# Tuning a helical minibinder against a PRC-barrel protein

The target, a PRC-barrel domain-containing protein from Nitrososphaerota (possibly one domain of it): MDPEQLLFERDRLMNRRVISSDLHEIGNIIAVDEDSLIILRDAENQYRIPKSRARAFIDNDLLVDFRLNDLLLIELASLSYVL

The starting binder, a minibinder of 94 residues: PTLEEYIEQATEEFEEFQEDMVELFEEIEDELDEENFLEAELLFEVIGELSEEYYEEILTAEDAEEAQEAFEIFEEYIATFYSAIDKILEREFQ

Computed backbone of the complex, before any changes:
């Protein structure tokens, strides 16, 4: 069993606040797919990011490895891999 | 503060923080259950990498304003590390 897979299971991820690598709040996780997280930001905007960008928990928050200003770029790069 | 003052302080704090991380890891490595230890190990790895990244941004800043921006994040990672480790330990001994 992969220890990282155990830590990043759906039950541990749901509803967590997501923090960027420059320590800004991105939003909250509202859905978890096999390879992706869906984050709700500002109660209106949803972003799909790869689970592989999640690195650690800090208290109840999930730290990802990209800066807030790169959020849209990370989402677009993720879509390119699917195509 | 001047650019040189930011660099001097960041260097002193980073060296102290690196020593503290090593000492703390050695103290807790056998104290935590598997799940809490894995959480702590990931925290050590990620905070070590990111604090060093922002430390390097301080060292290479062009002026005091750029250094201040990186320094604030660097300081917050150090504080966040201690707070997060304390929370893991509270869970273990509660």
């Amino acid at each position: 069993m992969d220890p990282e897979q155990l830590l990043f299971e759906r039950d541990r991820l749901m509803n967590r606040r997501v923090i960027s690598s420059d320590l800004h709040e991105i939003g909250n996780i509202i859905a978890v797919d096999e390879d992706s997280l869906i984050i709700l930001r500002d109660a209106e905007n949803q972003y799909r990011i790869p689970k592989s960008r999640a690195r650690a928990f800090i208290d109840n928050d999930l730290l990802v490895d990209f800066r807030l200003n790169d959020l849209l770029l990370i989402e677009l790069a993720s879509l390119s891999y699917v195509l | 503060p001047t650019l040189e003052e930011y660099i001097e302080q960041a260097t002193e704090e980073f060296e102290e923080f690196q020593e503290d991380m090593v000492e703390l890891f050695e103290e807790i490595e056998d104290e935590l259950d598997e799940e809490n230890f894995l959480e702590a190990e990931l925290l050590f790895e990620v905070i070590g990498e990111l604090s060093e990244e922002y430390y390097e941004e301080i060292l290479t800043a062009e002026d005091a304003e750029e250094a201040q921006e990186a320094f604030e994040i660097f300081e917050e990672y150090i504080a966040t590390f201690y707070s997060a480790i304390d929370k893991i330990l509270e869970r273990e001994f509660q």

The site spans helical, strand and loop segments of the target. The binder's second helix runs from target P3, L7 and R12, past R55 and A56, to S21 and R67. Its third helix meets target S21, D22, L23, I58 and D59.

All structures and binding effects here are computed rather than measured, and may be mistaken. Each variant is made from, and compared with, the best design so far, called the template.

## 1. L38E

Does predicted binding go up, go down or stay flat with L38E? Down.

In the template, L38 on the binder's second helix rests against target P3. The variant cannot be placed reliably on the target, so its contacts are unknown. A charged glutamate is probably a poor partner for proline's nonpolar ring. The template keeps L38.

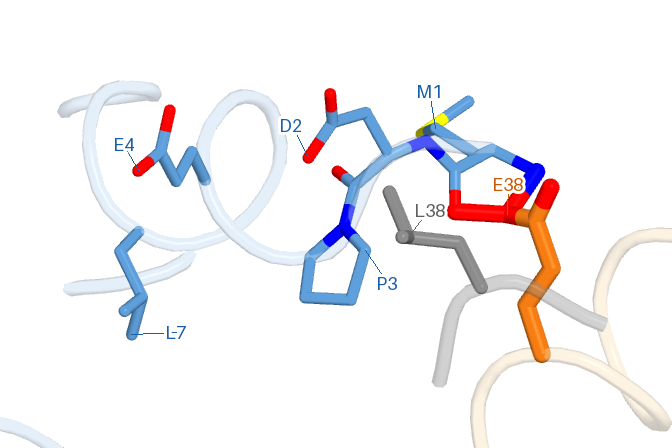
L38E near target P3, E4 and L7, with the old side chain in gray, the new one in orange and target residues in blue. The close-ups each come from a single predicted structure, whose polar contacts are dashed; the description keeps to bonds found in a majority of the models.

## 2. K87G

Can you tell whether binding gets worse or better with K87G? Worse, the prediction says.

Binder K87, on the third helix, lies against D59 in a target loop. With glycine there, no dependable binding arrangement emerges. The edit removes a positive side chain beside an acidic residue and may also loosen the helix, and either could explain the loss. K87 stays.

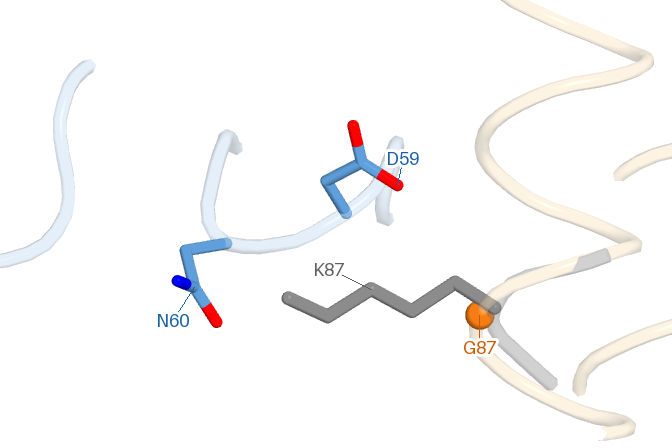
K87G laid onto the template's pose, with target D59 and N60.

## 3. Y54W

Does Y54W represent an improvement in binding? No, a predicted regression.

Binder Y54 touches target D22 and R67, and hydrogen bonds to both R67 and the backbone of S21. How the variant would sit is uncertain. Tryptophan is still aromatic, but it is bulkier and has no hydroxyl, so it plausibly cannot reproduce tyrosine's fit among these polar groups. The edit is dropped.

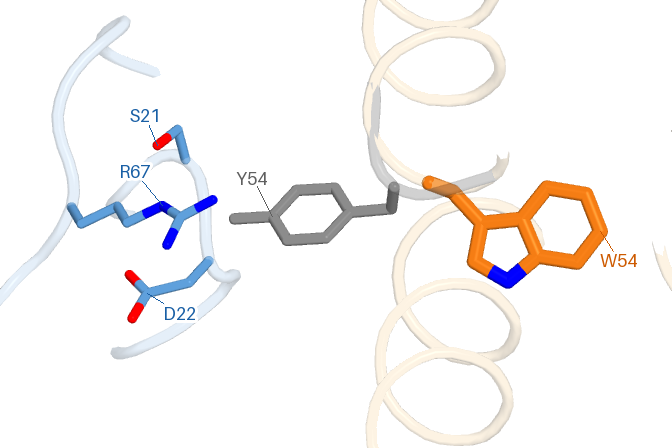
Y54W laid onto the template's pose, with target S21, D22 and R67.

## 4. L42Y

What would you predict L42Y does to target engagement? Weaker engagement is expected.

Binder L42 makes a nonpolar contact with L7 on a target helix. The tyrosine variant yields no trustworthy complex. Its large, rigid ring and polar tip may be hard to accommodate where leucine fits. The template is unchanged.

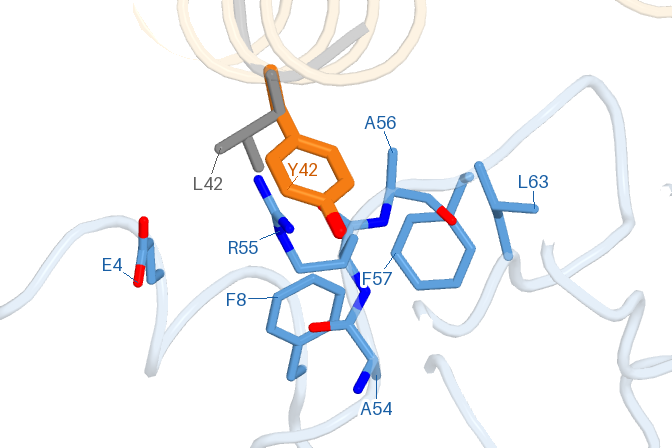
L42Y laid onto the template's pose, with target E4, F8, A56 and F57 among the residues drawn.

## 5. E35K

Suppose a colleague thinks E35K binds more poorly than the template: do you agree? The prediction sides with your colleague.

Binder E35, on the second helix, forms a salt bridge with target R12. Lysine reverses the charge, and the variant's placement becomes unreliable. The likely cause is that an attraction to the arginine turns into a repulsion. E35 is retained.

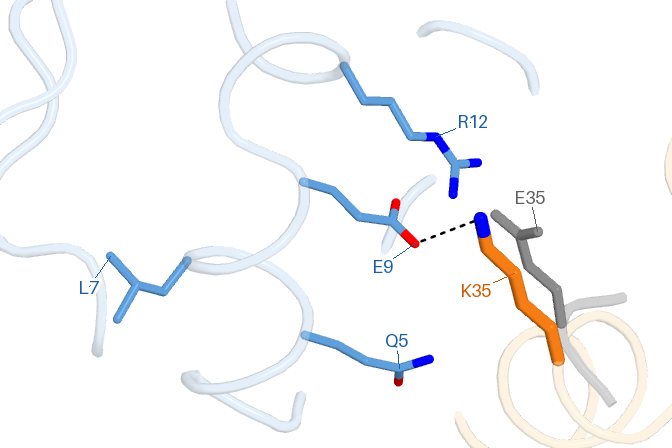
E35K with target Q5, L7, E9 and R12.

## 6. K87S

Up, down or flat: how does K87S affect modelled binding? Down.

Serine replaces the binder lysine that reaches target D59, and the variant has no well-defined position on the target. Serine makes the backbone less flexible than glycine does, yet both lose ground. This suggests that lysine's length or charge matters, and the template keeps it.

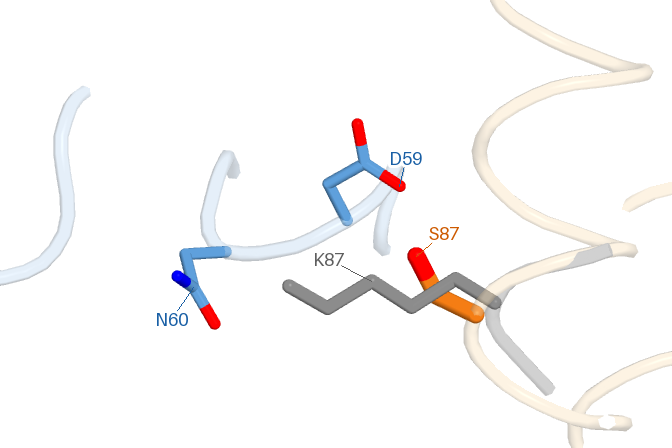
K87S laid onto the template's pose, with target D59 and N60.

## 7. E45D

Does binding get worse or better with E45D? Better, according to the prediction.

Binder E45, on the second helix, only grazes R55 on a target strand. D45 forms a salt bridge with it. Nearby, binder V46 trades its contact with target A56 for one with L63.

Both acids carry the same charge, so the gain is probably geometric: the shorter aspartate seems to hold its carboxylate where the arginine can use it. E45D enters the template.

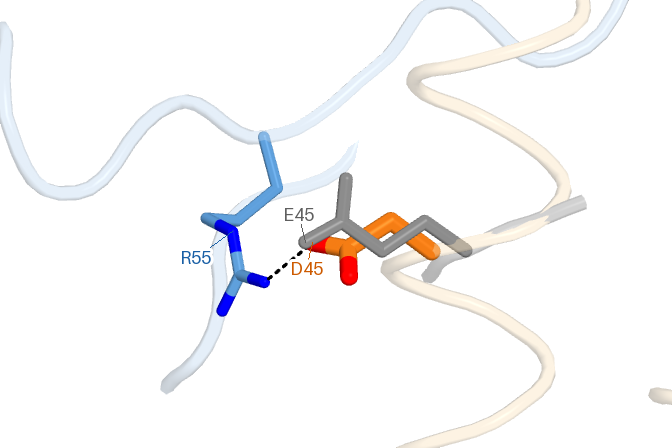
E45D with target R55.

## 8. K87H

Is K87H an improvement in binding to the target? No, it is computed to be a regression.

In the current template, binder K87 both touches target D59 and forms a salt bridge with it. The variant sits differently, with H87 against target S80 and Y81 instead. Histidine is shorter than lysine and mostly uncharged, so, like glycine and serine, it may be a poor partner for D59. K87 stays.

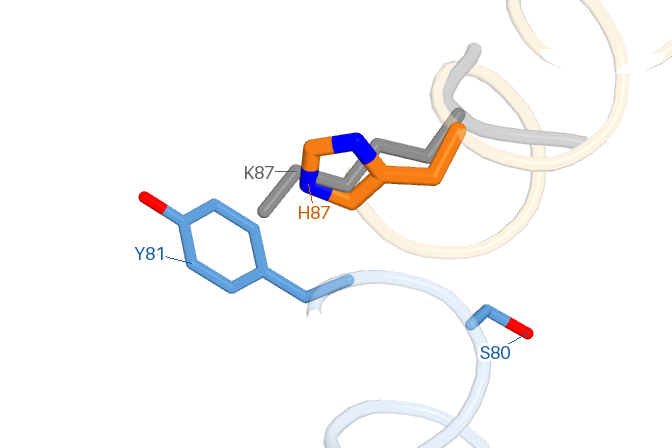
K87H with target S80 and Y81, the earlier binder laid onto the variant's pose.

## 9. L42Y

With D45 in place, what consequence do you predict for L42Y? Far weaker engagement is expected.

Binder L42 now nestles among target E4, L7, F8 and A56, a largely nonpolar patch where helix meets strand. Tyrosine again leaves the complex unresolved. Crowding remains a reasonable explanation, and the added salt bridge from D45 does not compensate. The template retains L42.

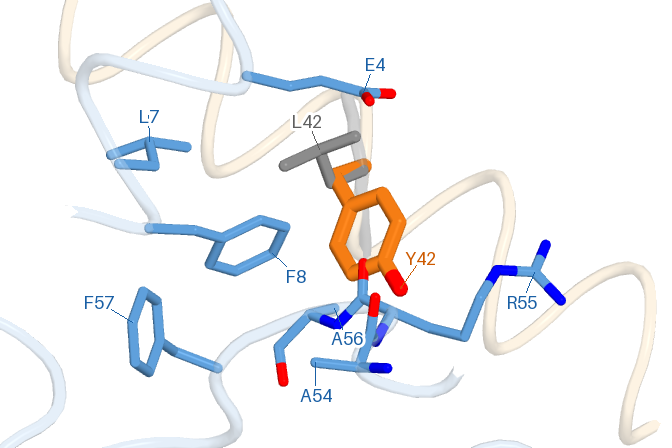
L42Y laid onto the template's pose, with target E4, L7, F8 and A56 among the residues drawn.

## 10. E53L

Is it true, as your colleague suspects, that E53L binds more poorly than the template? Yes, far more poorly in the prediction.

Binder E53, on the second helix, pairs its charge with R67 in a target loop. Leucine cannot form that salt bridge, and the variant finds no convincing placement. The surroundings of R67 appear to favor an acid over a nonpolar group of similar size. E53 is kept.

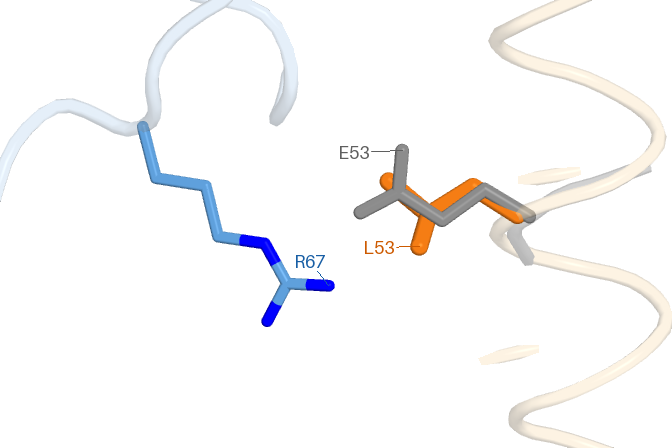
E53L laid onto the template's pose, with target R67.

## 11. L50F

Does L50F send predicted binding up, send it down or leave it flat? Up, by a large margin.

Binder L50, on the second helix, touches target S21. F50 keeps that contact and extends to target L63 and D65. The broad ring probably fills space that leucine leaves open, covering the nonpolar side chain of L63.

Binder K87 loses its salt bridge with target D59, so that bond appears dispensable here, even though replacing the lysine is costly. L50F joins E45D in the template.

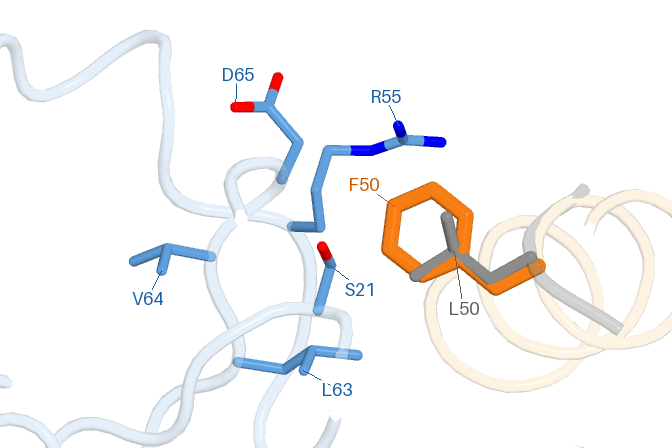
L50F with target S21, R55, L63, V64 and D65.

## 12. L42M

Does L42M improve binding to the target? No, the modelled result is a regression.

Binder L42 contacts target L7 and A56 in this template. M42 keeps both and adds F8, while the salt bridge between binder K87 and target D59 returns. These contacts do not explain the loss. Perhaps leucine's compact, branched shape suits the patch better than either flexible methionine or bulky tyrosine. L42 stays.

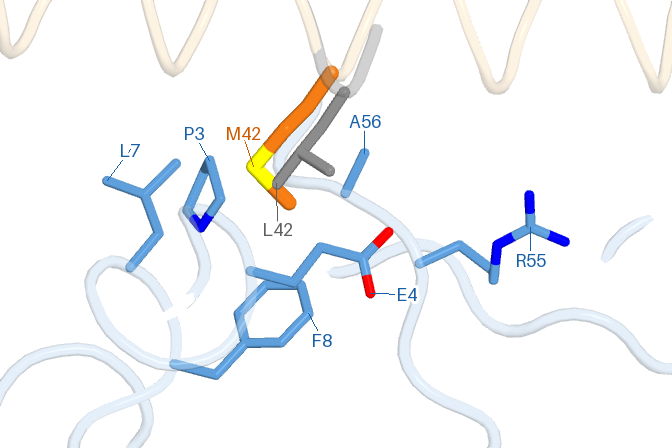
L42M with target P3, E4, L7, F8, R55 and A56.

## 13. E76L

What do you expect E76L to do to target engagement? Essentially no change is predicted.

Binder E76, on the third helix, leans on target L23, and L76 does the same. Binder K87 also regains its salt bridge with target D59. Pairing leucine with leucine might look attractive, but the carbon stem of glutamate may already supply what this contact needs. The edit is not carried forward.

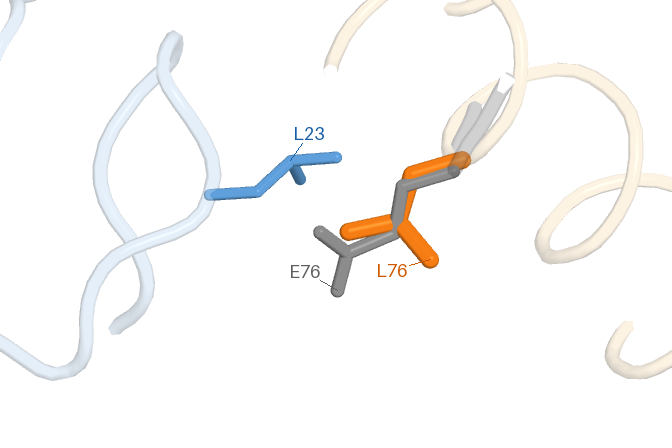
E76L with target L23.

## 14. V46A

Can you say whether V46A makes binding worse or better? Better, as modelled.

Binder V46 touches target R55 and L63, whereas A46 touches only R55. Meanwhile binder F50, one helical turn away, gains a contact with R55. Trimming valine may give the ring and the arginine room to settle together, so the benefit could depend on having F50. V46A enters the template.

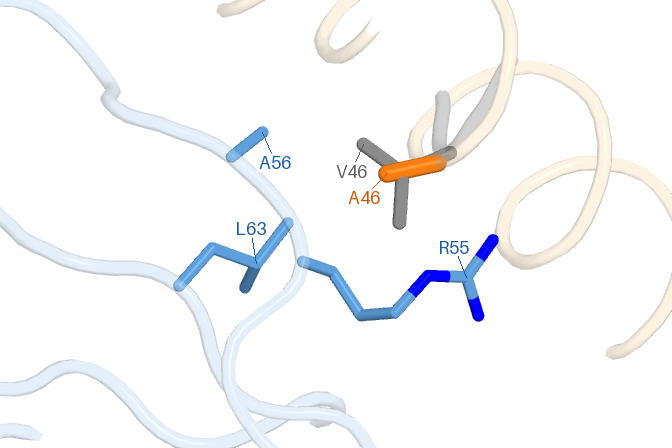
V46A with target R55, A56 and L63.

## 15. A46P

Your colleague thinks A46P binds more poorly than the template: what is your opinion? The prediction agrees, and the drop is large.

Binder A46 sits against target R55, while the proline variant has no reliable bound arrangement. Proline lacks the backbone NH that a helix uses for hydrogen bonding. Here it probably distorts the stretch that presents binder D45, E49 and F50 to the target. A46 remains.

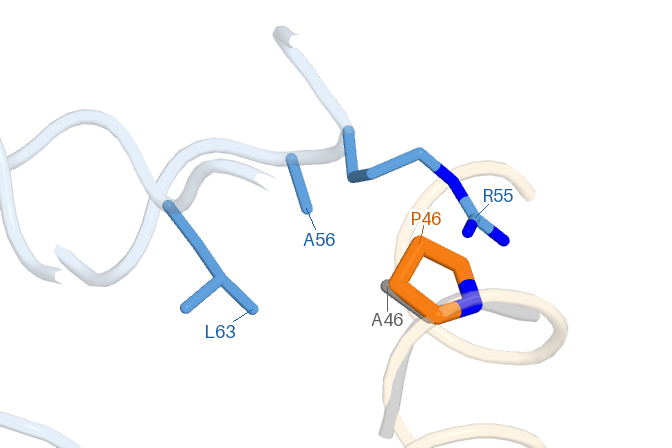
A46P laid onto the template's pose, with target R55, A56 and L63.

## 16. Y82F

Up, down or flat: what happens to predicted binding with Y82F? It stays about flat.

Neither Y82 nor F82, on the binder's third helix, makes a lasting contact with the target, which may be why the hydroxyl matters little. Elsewhere, binder L43 picks up a contact with target A56, without evident benefit. The template keeps Y82.

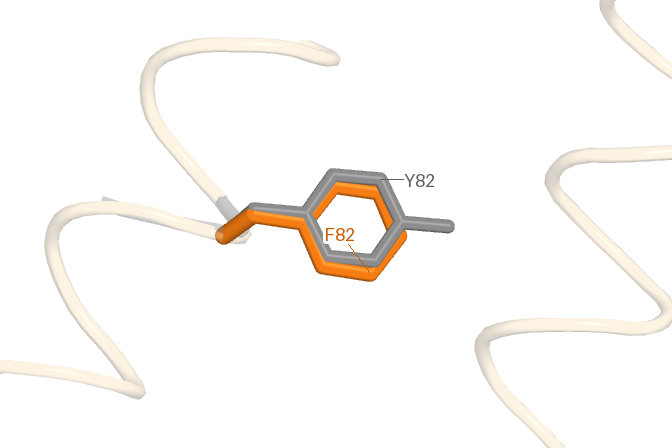
Y82F, with no target residue close enough to be drawn.

## The resulting design

The best design carries E45D+V46A+L50F. It is predicted to bind far better than the start, and its interface is modelled with confidence.

Its sequence: PTLEEYIEQATEEFEEFQEDMVELFEEIEDELDEENFLEAELLFDAIGEFSEEYYEEILTAEDAEEAQEAFEIFEEYIATFYSAIDKILEREFQ

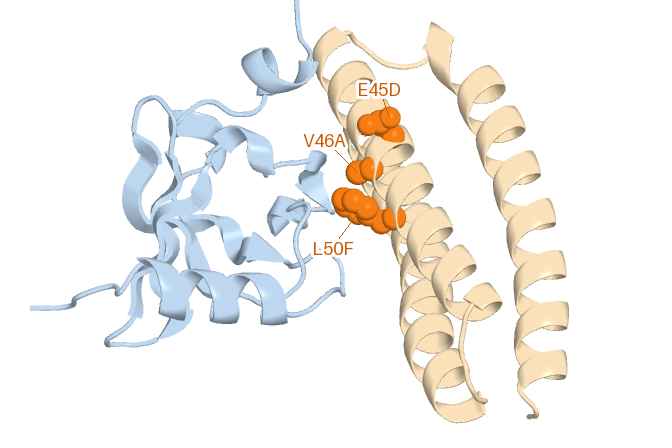
The whole final complex, with the target in pale blue, the binder in pale orange and the side chains of E45D+V46A+L50F as orange spheres.

## What this target wants from a binder

The predictions favor a helix that offers acids to the target's arginines: binder E35 for R12, D45 and E49 for R55, and E57 for R67. Binder E53 is also worth keeping, since leucine there is very costly, although its salt bridge is absent from the final model.

Between these charges, the predictions favor nonpolar side chains of the proper size. Leucine at binder position 38 covers target P3 and L6, and leucine at 42 fits among P3, L7, F8 and A56. Phenylalanine at 50 gives the largest gain, and a small alanine at 46 improves on it.

Binder Y54 and Y77 hydrogen bond to the backbone of target S21, though only Y54 is tested by an edit. At binder position 87, beside target D59, lysine is preferred to glycine, serine or histidine. E76L and Y82F make little difference.

The predictions argue against reversing the charge at binder position 35, putting an acid at 38, using tyrosine or methionine at 42, enlarging 54 to tryptophan, or interrupting the binding helix with proline at 46.